The target is an archaeal protein of the GIY-YIG nuclease family, or possibly one domain of it. Its site spans helix, strand and loop surfaces rich in charged side chains.

Target sequence: MEKDEIIKEIENRVNSAKEKKYTIWTIGITDNLKRRKKEHDNPKHWKDWKADTEEIARNVEKHFLDKRMKGDTGGGDTPNYVYIF

The binder is an antibody Fv, starting from: VH: EVQLVESGGGLVQPGGSLRLSCAASGFTSDIDFGHWVRQAPGKGLEWVASIFIDLGYTSYADSVKGRFTISADTSKNTAYLQMNSLRAEDTAVYYCAREEYRIIGLSYYPAGMDYWGQGTLVTVSS VL: DIQMTQSPSSLSASVGDRVTITCRASQSIYDRLAWYQQKPGKAPKLLIYSASTLQSGVPSRFSGSRSGTDFTLTISSLQPEDFATYYCQQIDDIPLTFGQGTKVEIK

In silico complex, binder last:
Amino acid sequence: MEKDEIIKEIENRVNSAKEKKYTIWTIGITDNLKRRKKEHDNPKHWKDWKADTEEIARNVEKHFLDKRMKGDTGGGDTPNYVYIF
Amino acid sequence: EVQLVESGGGLVQPGGSLRLSCAASGFTSDIDFGHWVRQAPGKGLEWVASIFIDLGYTSYADSVKGRFTISADTSKNTAYLQMNSLRAEDTAVYYCAREEYRIIGLSYYPAGMDYWGQGTLVTVSS
Amino acid sequence: DIQMTQSPSSLSASVGDRVTITCRASQSIYDRLAWYQQKPGKAPKLLIYSASTLQSGVPSRFSGSRSGTDFTLTISSLQPEDFATYYCQQIDDIPLTFGQGTKVEIK
Repeated sequence: MEKDEIIKEIENRVNSAKEKKYTIWTIGITDNLKRRKKEHDNPKHWKDWKADTEEIARNVEKHFLDKRMKGDTGGGDTPNYVYIF
Repeated sequence: EVQLVESGGGLVQPGGSLRLSCAASGFTSDIDFGHWVRQAPGKGLEWVASIFIDLGYTSYADSVKGRFTISADTSKNTAYLQMNSLRAEDTAVYYCAREEYRIIGLSYYPAGMDYWGQGTLVTVSS
Repeated sequence: DIQMTQSPSSLSASVGDRVTITCRASQSIYDRLAWYQQKPGKAPKLLIYSASTLQSGVPSRFSGSRSGTDFTLTISSLQPEDFATYYCQQIDDIPLTFGQGTKVEIK
């Protein structure tokens, strides 16, 4: 997926939640969705998207860090998946 | 050692312009915010503007929207506040501040303005 | 916009007193609150972030707590260097609003 597509999907997900605040969400990037989801005890509200490149994934992450989402500690090498929870 | 140094304050007539600078040193993170916070004489603190340093995204208080522009030049480690159409109520000490992300549990997020400059006085008066 | 109602606006206290300052947010801000100390002619200094976490180098007589949208800064035993103005700030959403401040004076 392209940067703007993932951004729109995340905006839609945040705005569909009961509390429409970016700051209650955590965003991260990874090369392994299963491992990362398990490391967080399989969060109930997990959503993920595959970015076309690592650069796209990083730029999507930074876009939502600007909106004061929480960042996630850790990540894999060459991450091209974006997730929120 | 992190340091922030403001400059560019002074006396200006209503309707005039000033450009404030905030020279930074010792920062190595790309994930932080630059802020301008002002304090009118004898008054409290008022947030003015923010910039997300890495991507250049900006936000403004309603009282300054359309008149003030925050920017950053990462090659010079300097943030700026361009102030146009100045009014008497803009008279204040202007502080630049930085807000770094902090690790809190398994997450990191901006947790307050942990670095401040010394302030620069802007006086808007006839 | 999120309003921060800080109280009291001023107080007088003696060295050794326990001092309590409160801020109320107009809506939930979770733990996204900072406390600052400002002395005359100086820039503000971060004391507490995330409502209750002490900034490095800040004395342990300072503490912060949260109950819902009510936040409290406590100085357990006031020292001469603690006479200053204190501000809360919400950092949950723009505009990043401050409380109006609390001036702590001798007496």

Binder residues are marked HC (heavy chain) or LC (light chain), and residues without a chain label are the target's. Numbering runs sequentially along each chain. All structures and binding changes here are computational predictions, not observations.

At the start, the first two HC loops meet the target helix carrying Lys62, Leu65 and Asp66, while the third runs from Arg68 to Thr73. The LC also reaches Arg68 and covers a patch around Lys21 and Thr23. Each trial makes swaps in the template, the best design so far.

## Trial 1: HC I31D + LC D92Q

Within the binder, the HC I31D + LC D92Q change decreases predicted affinity. HC Asp31 trades packing against Leu65 for a salt bridge to Lys62. LC Gln92 still hydrogen-bonds to Thr23 but loses the bridge to Lys21. The new charge pair apparently cannot cover the losses, though neither swap is isolated.

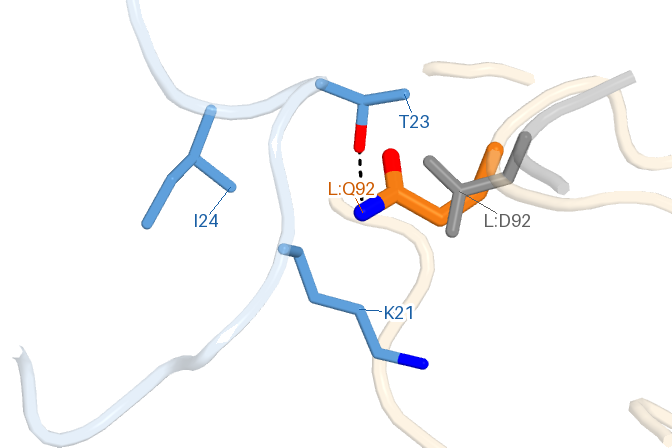
LC D92Q near target Lys21, Thr23 and Ile24, with the old side chain gray, the new one orange and target residues blue. The close-ups each come from a single predicted structure, whose polar contacts are dashed; a bond that most other predictions lack is treated as absent in the text.

## Trial 2: HC E99I + HC Y101L

All told, the HC E99I + HC Y101L variant is predicted to bind far more weakly, and has no reliable pose. In the template, HC Glu99 pairs with Arg68, while HC Tyr101 rests on Leu65 and hydrogen-bonds to its backbone. Aliphatic replacements can supply neither the charge nor the aromatic face.

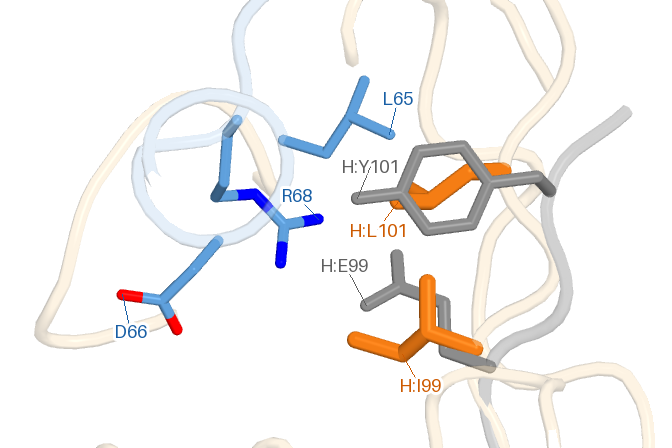
HC E99I + HC Y101L laid onto the template's pose, with target Leu65, Asp66 and Arg68.

## Trial 3: HC L106S + HC Y108H

HC L106S + HC Y108H, within the third HC loop, disfavors modelled binding. Backbone hydrogen bonding to Gly71 survives, but HC Ser106 loses the backbone-to-backbone bond with Thr73. The smaller ring of HC His108 no longer covers Leu65, Asp72 or Thr73, which plausibly loosens the fit.

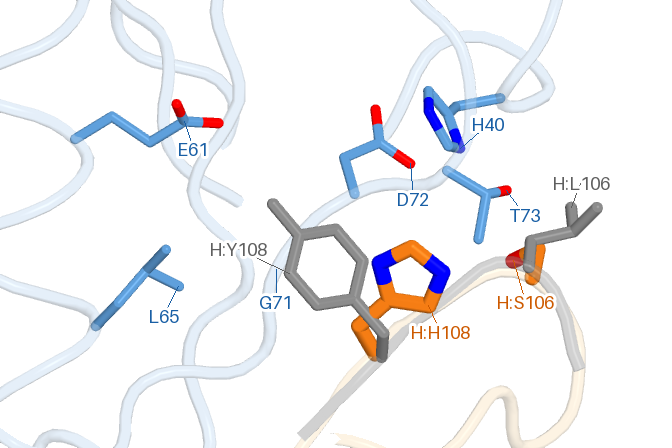
HC L106S + HC Y108H with target Leu65, Gly71, Asp72 and Thr73.

## Trial 4: LC D92K

For the LC D92K variant, predicted affinity declines sharply, and no dependable complex emerges. LC Asp92 pairs with Lys21 and hydrogen-bonds to Thr23 in the template. Lysine would put a long, positive side chain beside Lys21, so repulsion is a likely cause.

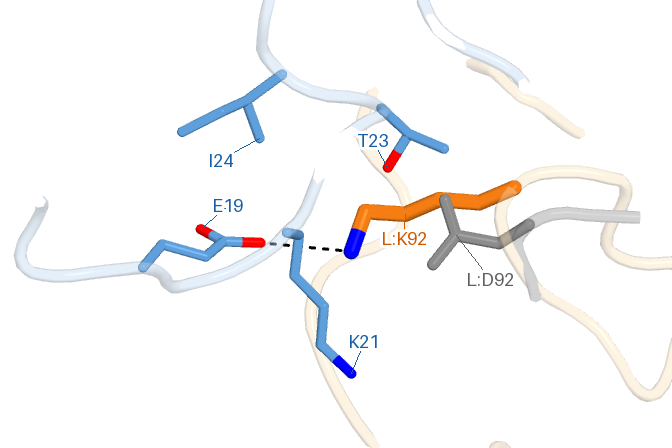
LC D92K among target Glu19, Lys21, Thr23 and Ile24.

## Trial 5: HC F33E + LC R32F

The HC F33E + LC R32F change lowers the binder's computed affinity. HC Glu33 exchanges packing on Asp66 for a salt bridge to Arg68. LC Phe32 still touches Thr23 but cannot donate arginine's hydrogen bonds to the backbones of Thr23 and Arg68. The pose shifts, and HC Phe52 leaves Lys62 and Asp66, so the cost may be widely spread.

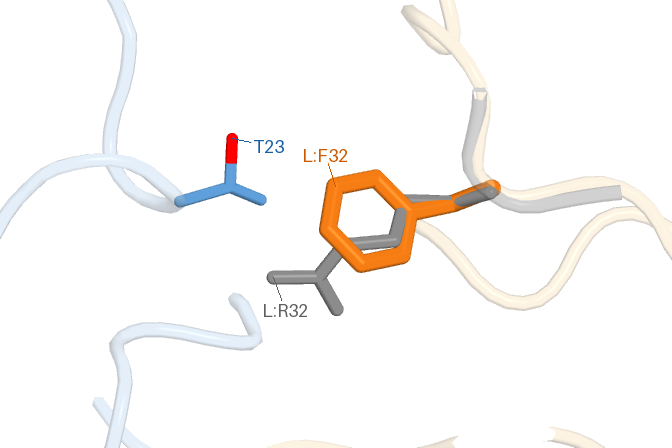
LC R32F beside target Thr23, with the old binder laid onto the new pose.

## Trial 6: HC E99D + LC Y30L

Overall, the HC E99D + LC Y30L variant is expected to bind much more weakly, and its placement is uncertain. HC Asp99 keeps the charge but may be too short to reach Arg68. Leucine removes the hydroxyl that LC Tyr30 offers Glu19 and the ring it lays against Ile24.

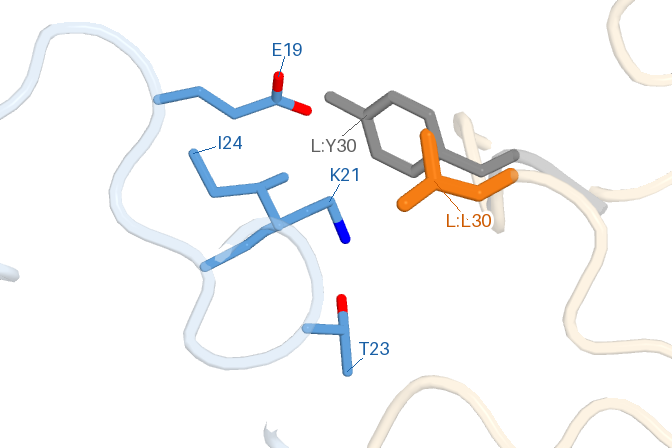
LC Y30L with target Glu19, Lys21, Thr23 and Ile24.

## Trial 7: HC E99A + HC Y108P

HC E99A + HC Y108P in the binding region strongly disfavors predicted binding. Without a trustworthy pose, only chemistry suggests why. HC Ala99 cannot pair with Arg68. HC Pro108 lacks both an aromatic ring and a backbone NH, and may upset the pairing with Gly71.

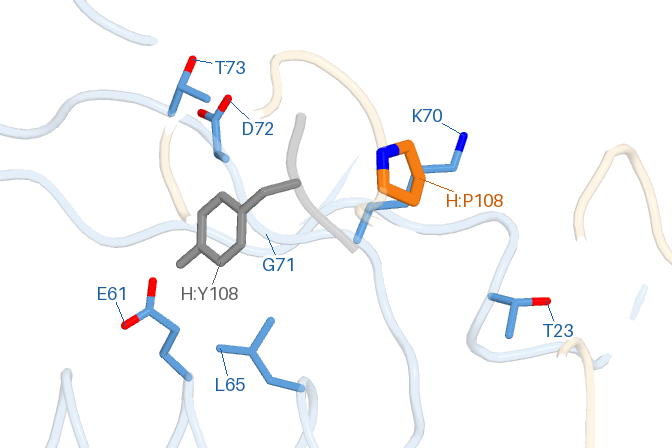
HC Y108P laid onto the template's pose, near target Leu65, Gly71, Asp72 and Thr73.

## Trial 8: HC Y57T + HC S107Q

For the HC Y57T + HC S107Q variant, predicted affinity improves. HC Thr57 gives up tyrosine's contacts with His63 and hydrogen-bonds to Asp66. Where HC Ser107 only grazes the target's strands, the longer glutamine hydrogen-bonds to Thr26 and lies against Thr26 and Lys70. Either swap could explain the gain, and both enter the template.

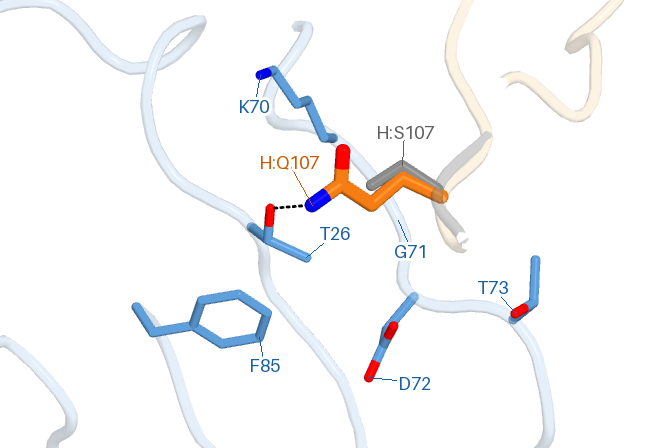
HC S107Q with target Thr26, Lys70 and Gly71.

## Trial 9: HC D32G + LC I91V

Within the binder, the HC D32G + LC I91V change increases modelled affinity. HC position 32 has no lasting target contact before or after, and LC Val91 keeps the same backbone hydrogen bond to Arg68. The contacts do not explain the gain. Both swaps are carried forward.

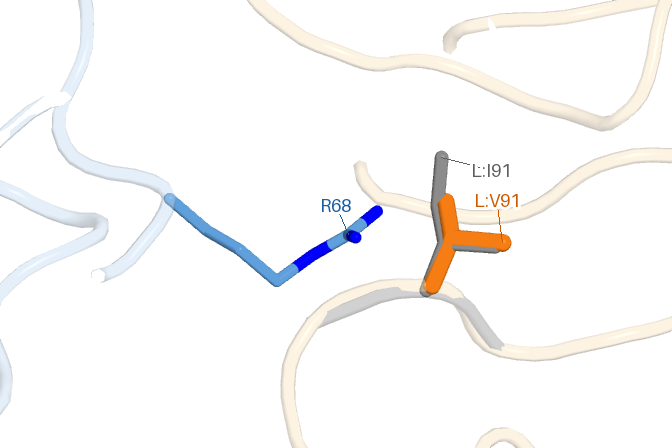
LC I91V beside target Arg68.

## Trial 10: HC Y109R + LC Y30D

All told, the HC Y109R + LC Y30D variant is predicted to bind more weakly. HC Arg109 lies against Lys70 as tyrosine does, but brings like charges together. LC Asp30 loses the hydrogen bond to Glu19 and the packing on Glu19 and Ile24, merely brushing Lys70. Both changes could contribute.

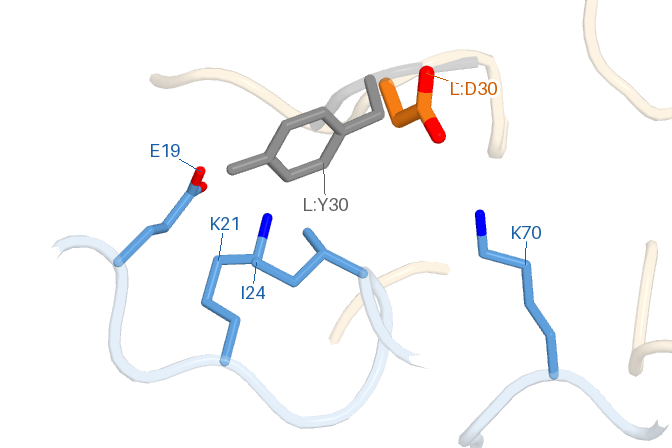
LC Y30D with target Glu19, Lys21, Ile24 and Lys70.

## Trial 11: HC F33E + HC D54N

HC F33E + HC D54N, in the helix-facing loops, heavily disfavors computed binding and leaves the pose unresolved. HC Glu33 would put an acid near Asp66, where the template's ring covers Asp66 and Arg68. HC Asn54 removes the charge paired with Lys62. This trial alone cannot separate their effects.

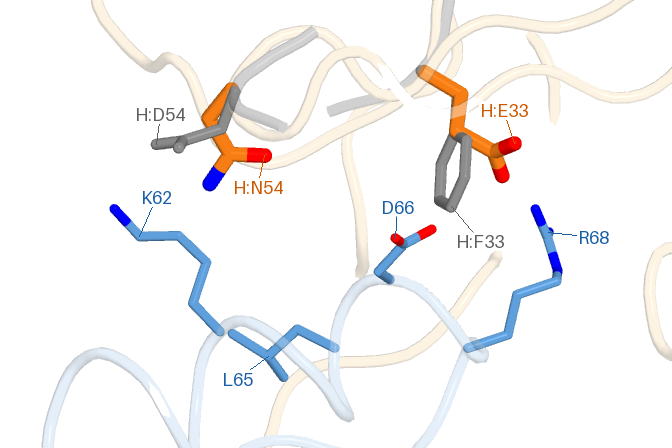
HC F33E + HC D54N laid onto the template's pose, with target Lys62, Asp66 and Arg68.

## Trial 12: HC F52R + HC Q107L

For the HC F52R + HC Q107L variant, expected affinity declines. HC Arg52 keeps contact with Asp66 but loses Leu65, a natural partner for phenylalanine. HC Leu107 touches Lys70 and Asp72 but cannot hydrogen-bond to Thr26. Packing around Lys62 also thins, so several losses may add up.

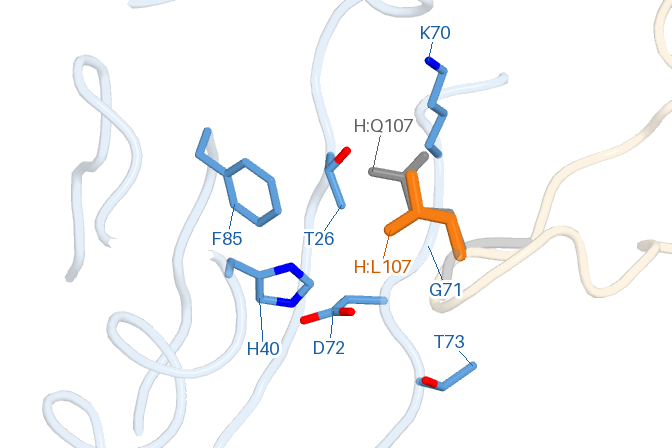
HC Q107L with target Thr26, Lys70 and Asp72.

## Trial 13: HC F33Y + LC D92F

The HC F33Y + LC D92F change reduces the binder's predicted affinity. HC Tyr33 gains hydrogen bonds to the backbones of Leu65 and Asp66. LC Phe92 replaces polar bonds with packing on Lys21, Thr23 and Ile24. Although LC Asp93 takes over the Lys21 bridge, LC Ser28 and LC Arg32 lose hydrogen bonds, perhaps disturbed by the bulky ring.

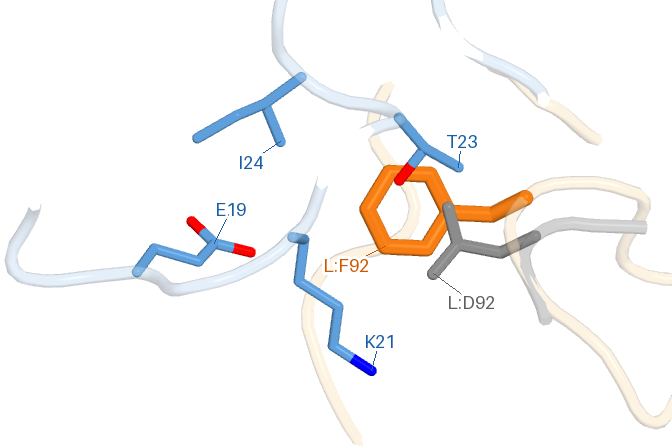
LC D92F with target Lys21, Thr23 and Ile24.

## Trial 14: HC F33Y + HC L55I

On balance, the HC F33Y + HC L55I variant binds more weakly in the prediction. HC Tyr33 again bonds to the helix backbone, now losing contact with Arg68, while HC Ile55 keeps Lys62 but leaves Asp66. Burying a hydroxyl means stripping its water, a cost the new bonds may not repay.

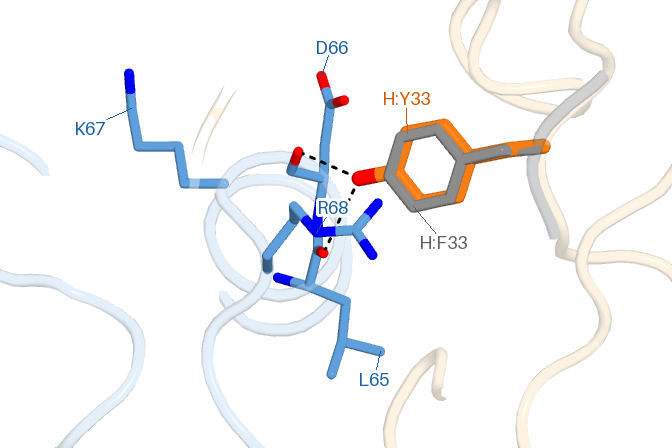
HC F33Y with target Leu65, Asp66 and Arg68.

## Trial 15: HC D54N

HC D54N within the second HC loop has a roughly neutral influence on predicted binding, so the template stays. Asparagine rests against Lys62 without the salt bridge, which therefore seems dispensable. The large loss in trial 11 more likely reflects HC F33E or the combination.

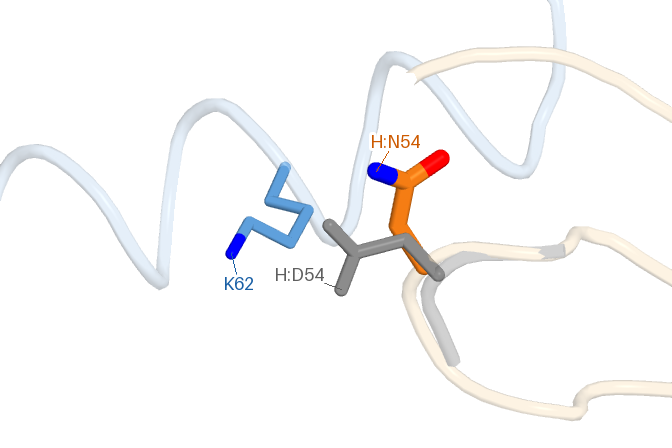
HC D54N beside target Lys62.

## Trial 16: HC L55G + LC L96I

For the HC L55G + LC L96I variant, modelled affinity declines. HC Gly55 has no side chain to cover Lys62 and Asp66, and the differently branched LC Ile96 loses steady contact with Arg68. LC Arg32 also drops its bond to the Arg68 backbone. Poorer packing is a plausible explanation.

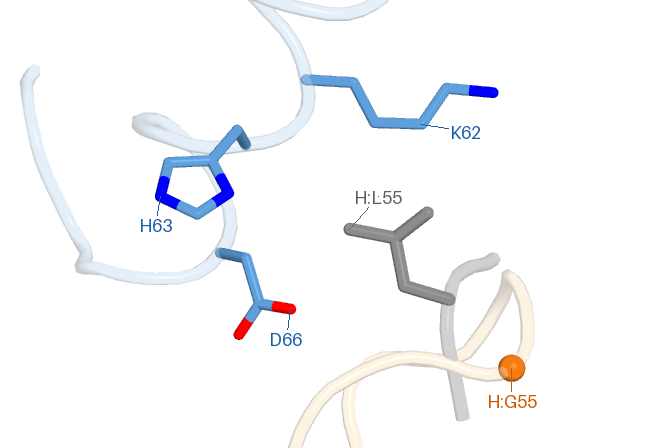
HC L55G with target Lys62, His63 and Asp66.

## Trial 17: LC D92S

Within the binder, the LC D92S change leaves predicted affinity about the same, and is not kept. Serine preserves the hydrogen bond to Thr23, while LC Asp93 picks up Lys21. LC position 92 thus seems not to need a negative charge, although trial 4 argues against a positive one.

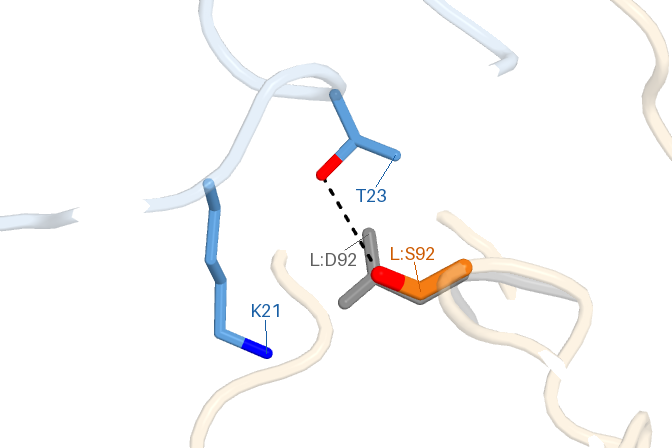
LC D92S with target Lys21 and Thr23.

## Trial 18: HC Y101F

All told, the HC Y101F variant is predicted to bind more strongly. Phenylalanine keeps the packing against Leu65 while giving up the hydrogen bond to its backbone. The ring appears to be the useful part, and the hydroxyl may cost more to bury than it returns. The swap joins the template.

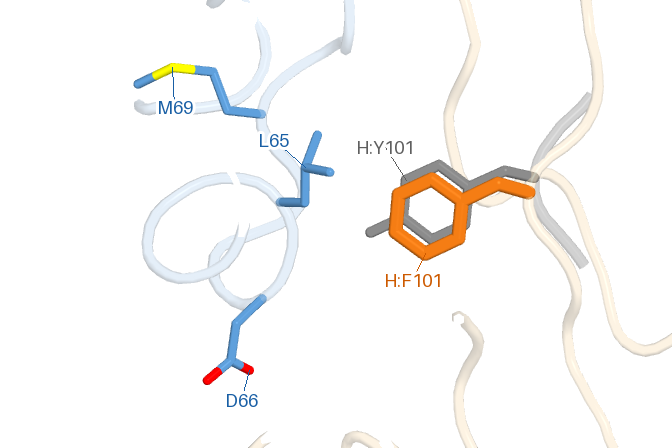
HC Y101F with target Leu65, Asp66 and Met69.

## What the target wants

The best design carries HC D32G + HC Y57T + HC Y101F + HC S107Q + LC I91V. It is predicted to bind far better than the start, with a confidently modelled interface.

Final sequence: VH: EVQLVESGGGLVQPGGSLRLSCAASGFTSDIGFGHWVRQAPGKGLEWVASIFIDLGTTSYADSVKGRFTISADTSKNTAYLQMNSLRAEDTAVYYCAREEFRIIGLQYYPAGMDYWGQGTLVTVSS VL: DIQMTQSPSSLSASVGDRVTITCRASQSIYDRLAWYQQKPGKAPKLLIYSASTLQSGVPSRFSGSRSGTDFTLTISSLQPEDFATYYCQQVDDIPLTFGQGTKVEIK

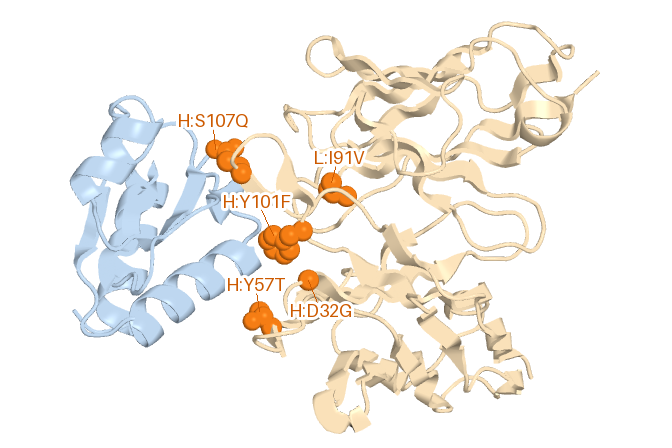
The final complex, with the target pale blue, the binder pale orange and side chains that differ from the start as orange spheres.

The predictions favor nonpolar cover over the target helix: HC Phe101 and HC Phe52 on Leu65, HC Phe33 on Asp66, and HC Leu55 on Lys62. Beside these, HC Thr57 offers Asp66 a hydroxyl, and Arg68 receives a salt bridge from HC Glu99 and packing from LC Leu96.

Along the strands, they favor a long polar side chain at HC 107 reaching Thr26, aromatic rings at HC 108 and HC 109, and intact backbone pairing with Gly71 and Thr73. Around Glu19 and Thr23, they favor the hydrogen bonds of LC Tyr30 and LC Arg32, with a small acidic or polar residue at LC 92.

They argue against positive charges beside Lys21 or Lys70, glutamate or tyrosine at HC 33, and replacing HC Glu99. Most of these preferences rest on paired swaps and remain tentative. The single swaps give the clearest predictions: the charge at HC 54 is optional, LC 92 accepts serine but not lysine, and HC 101 does better with a ring that has no hydroxyl.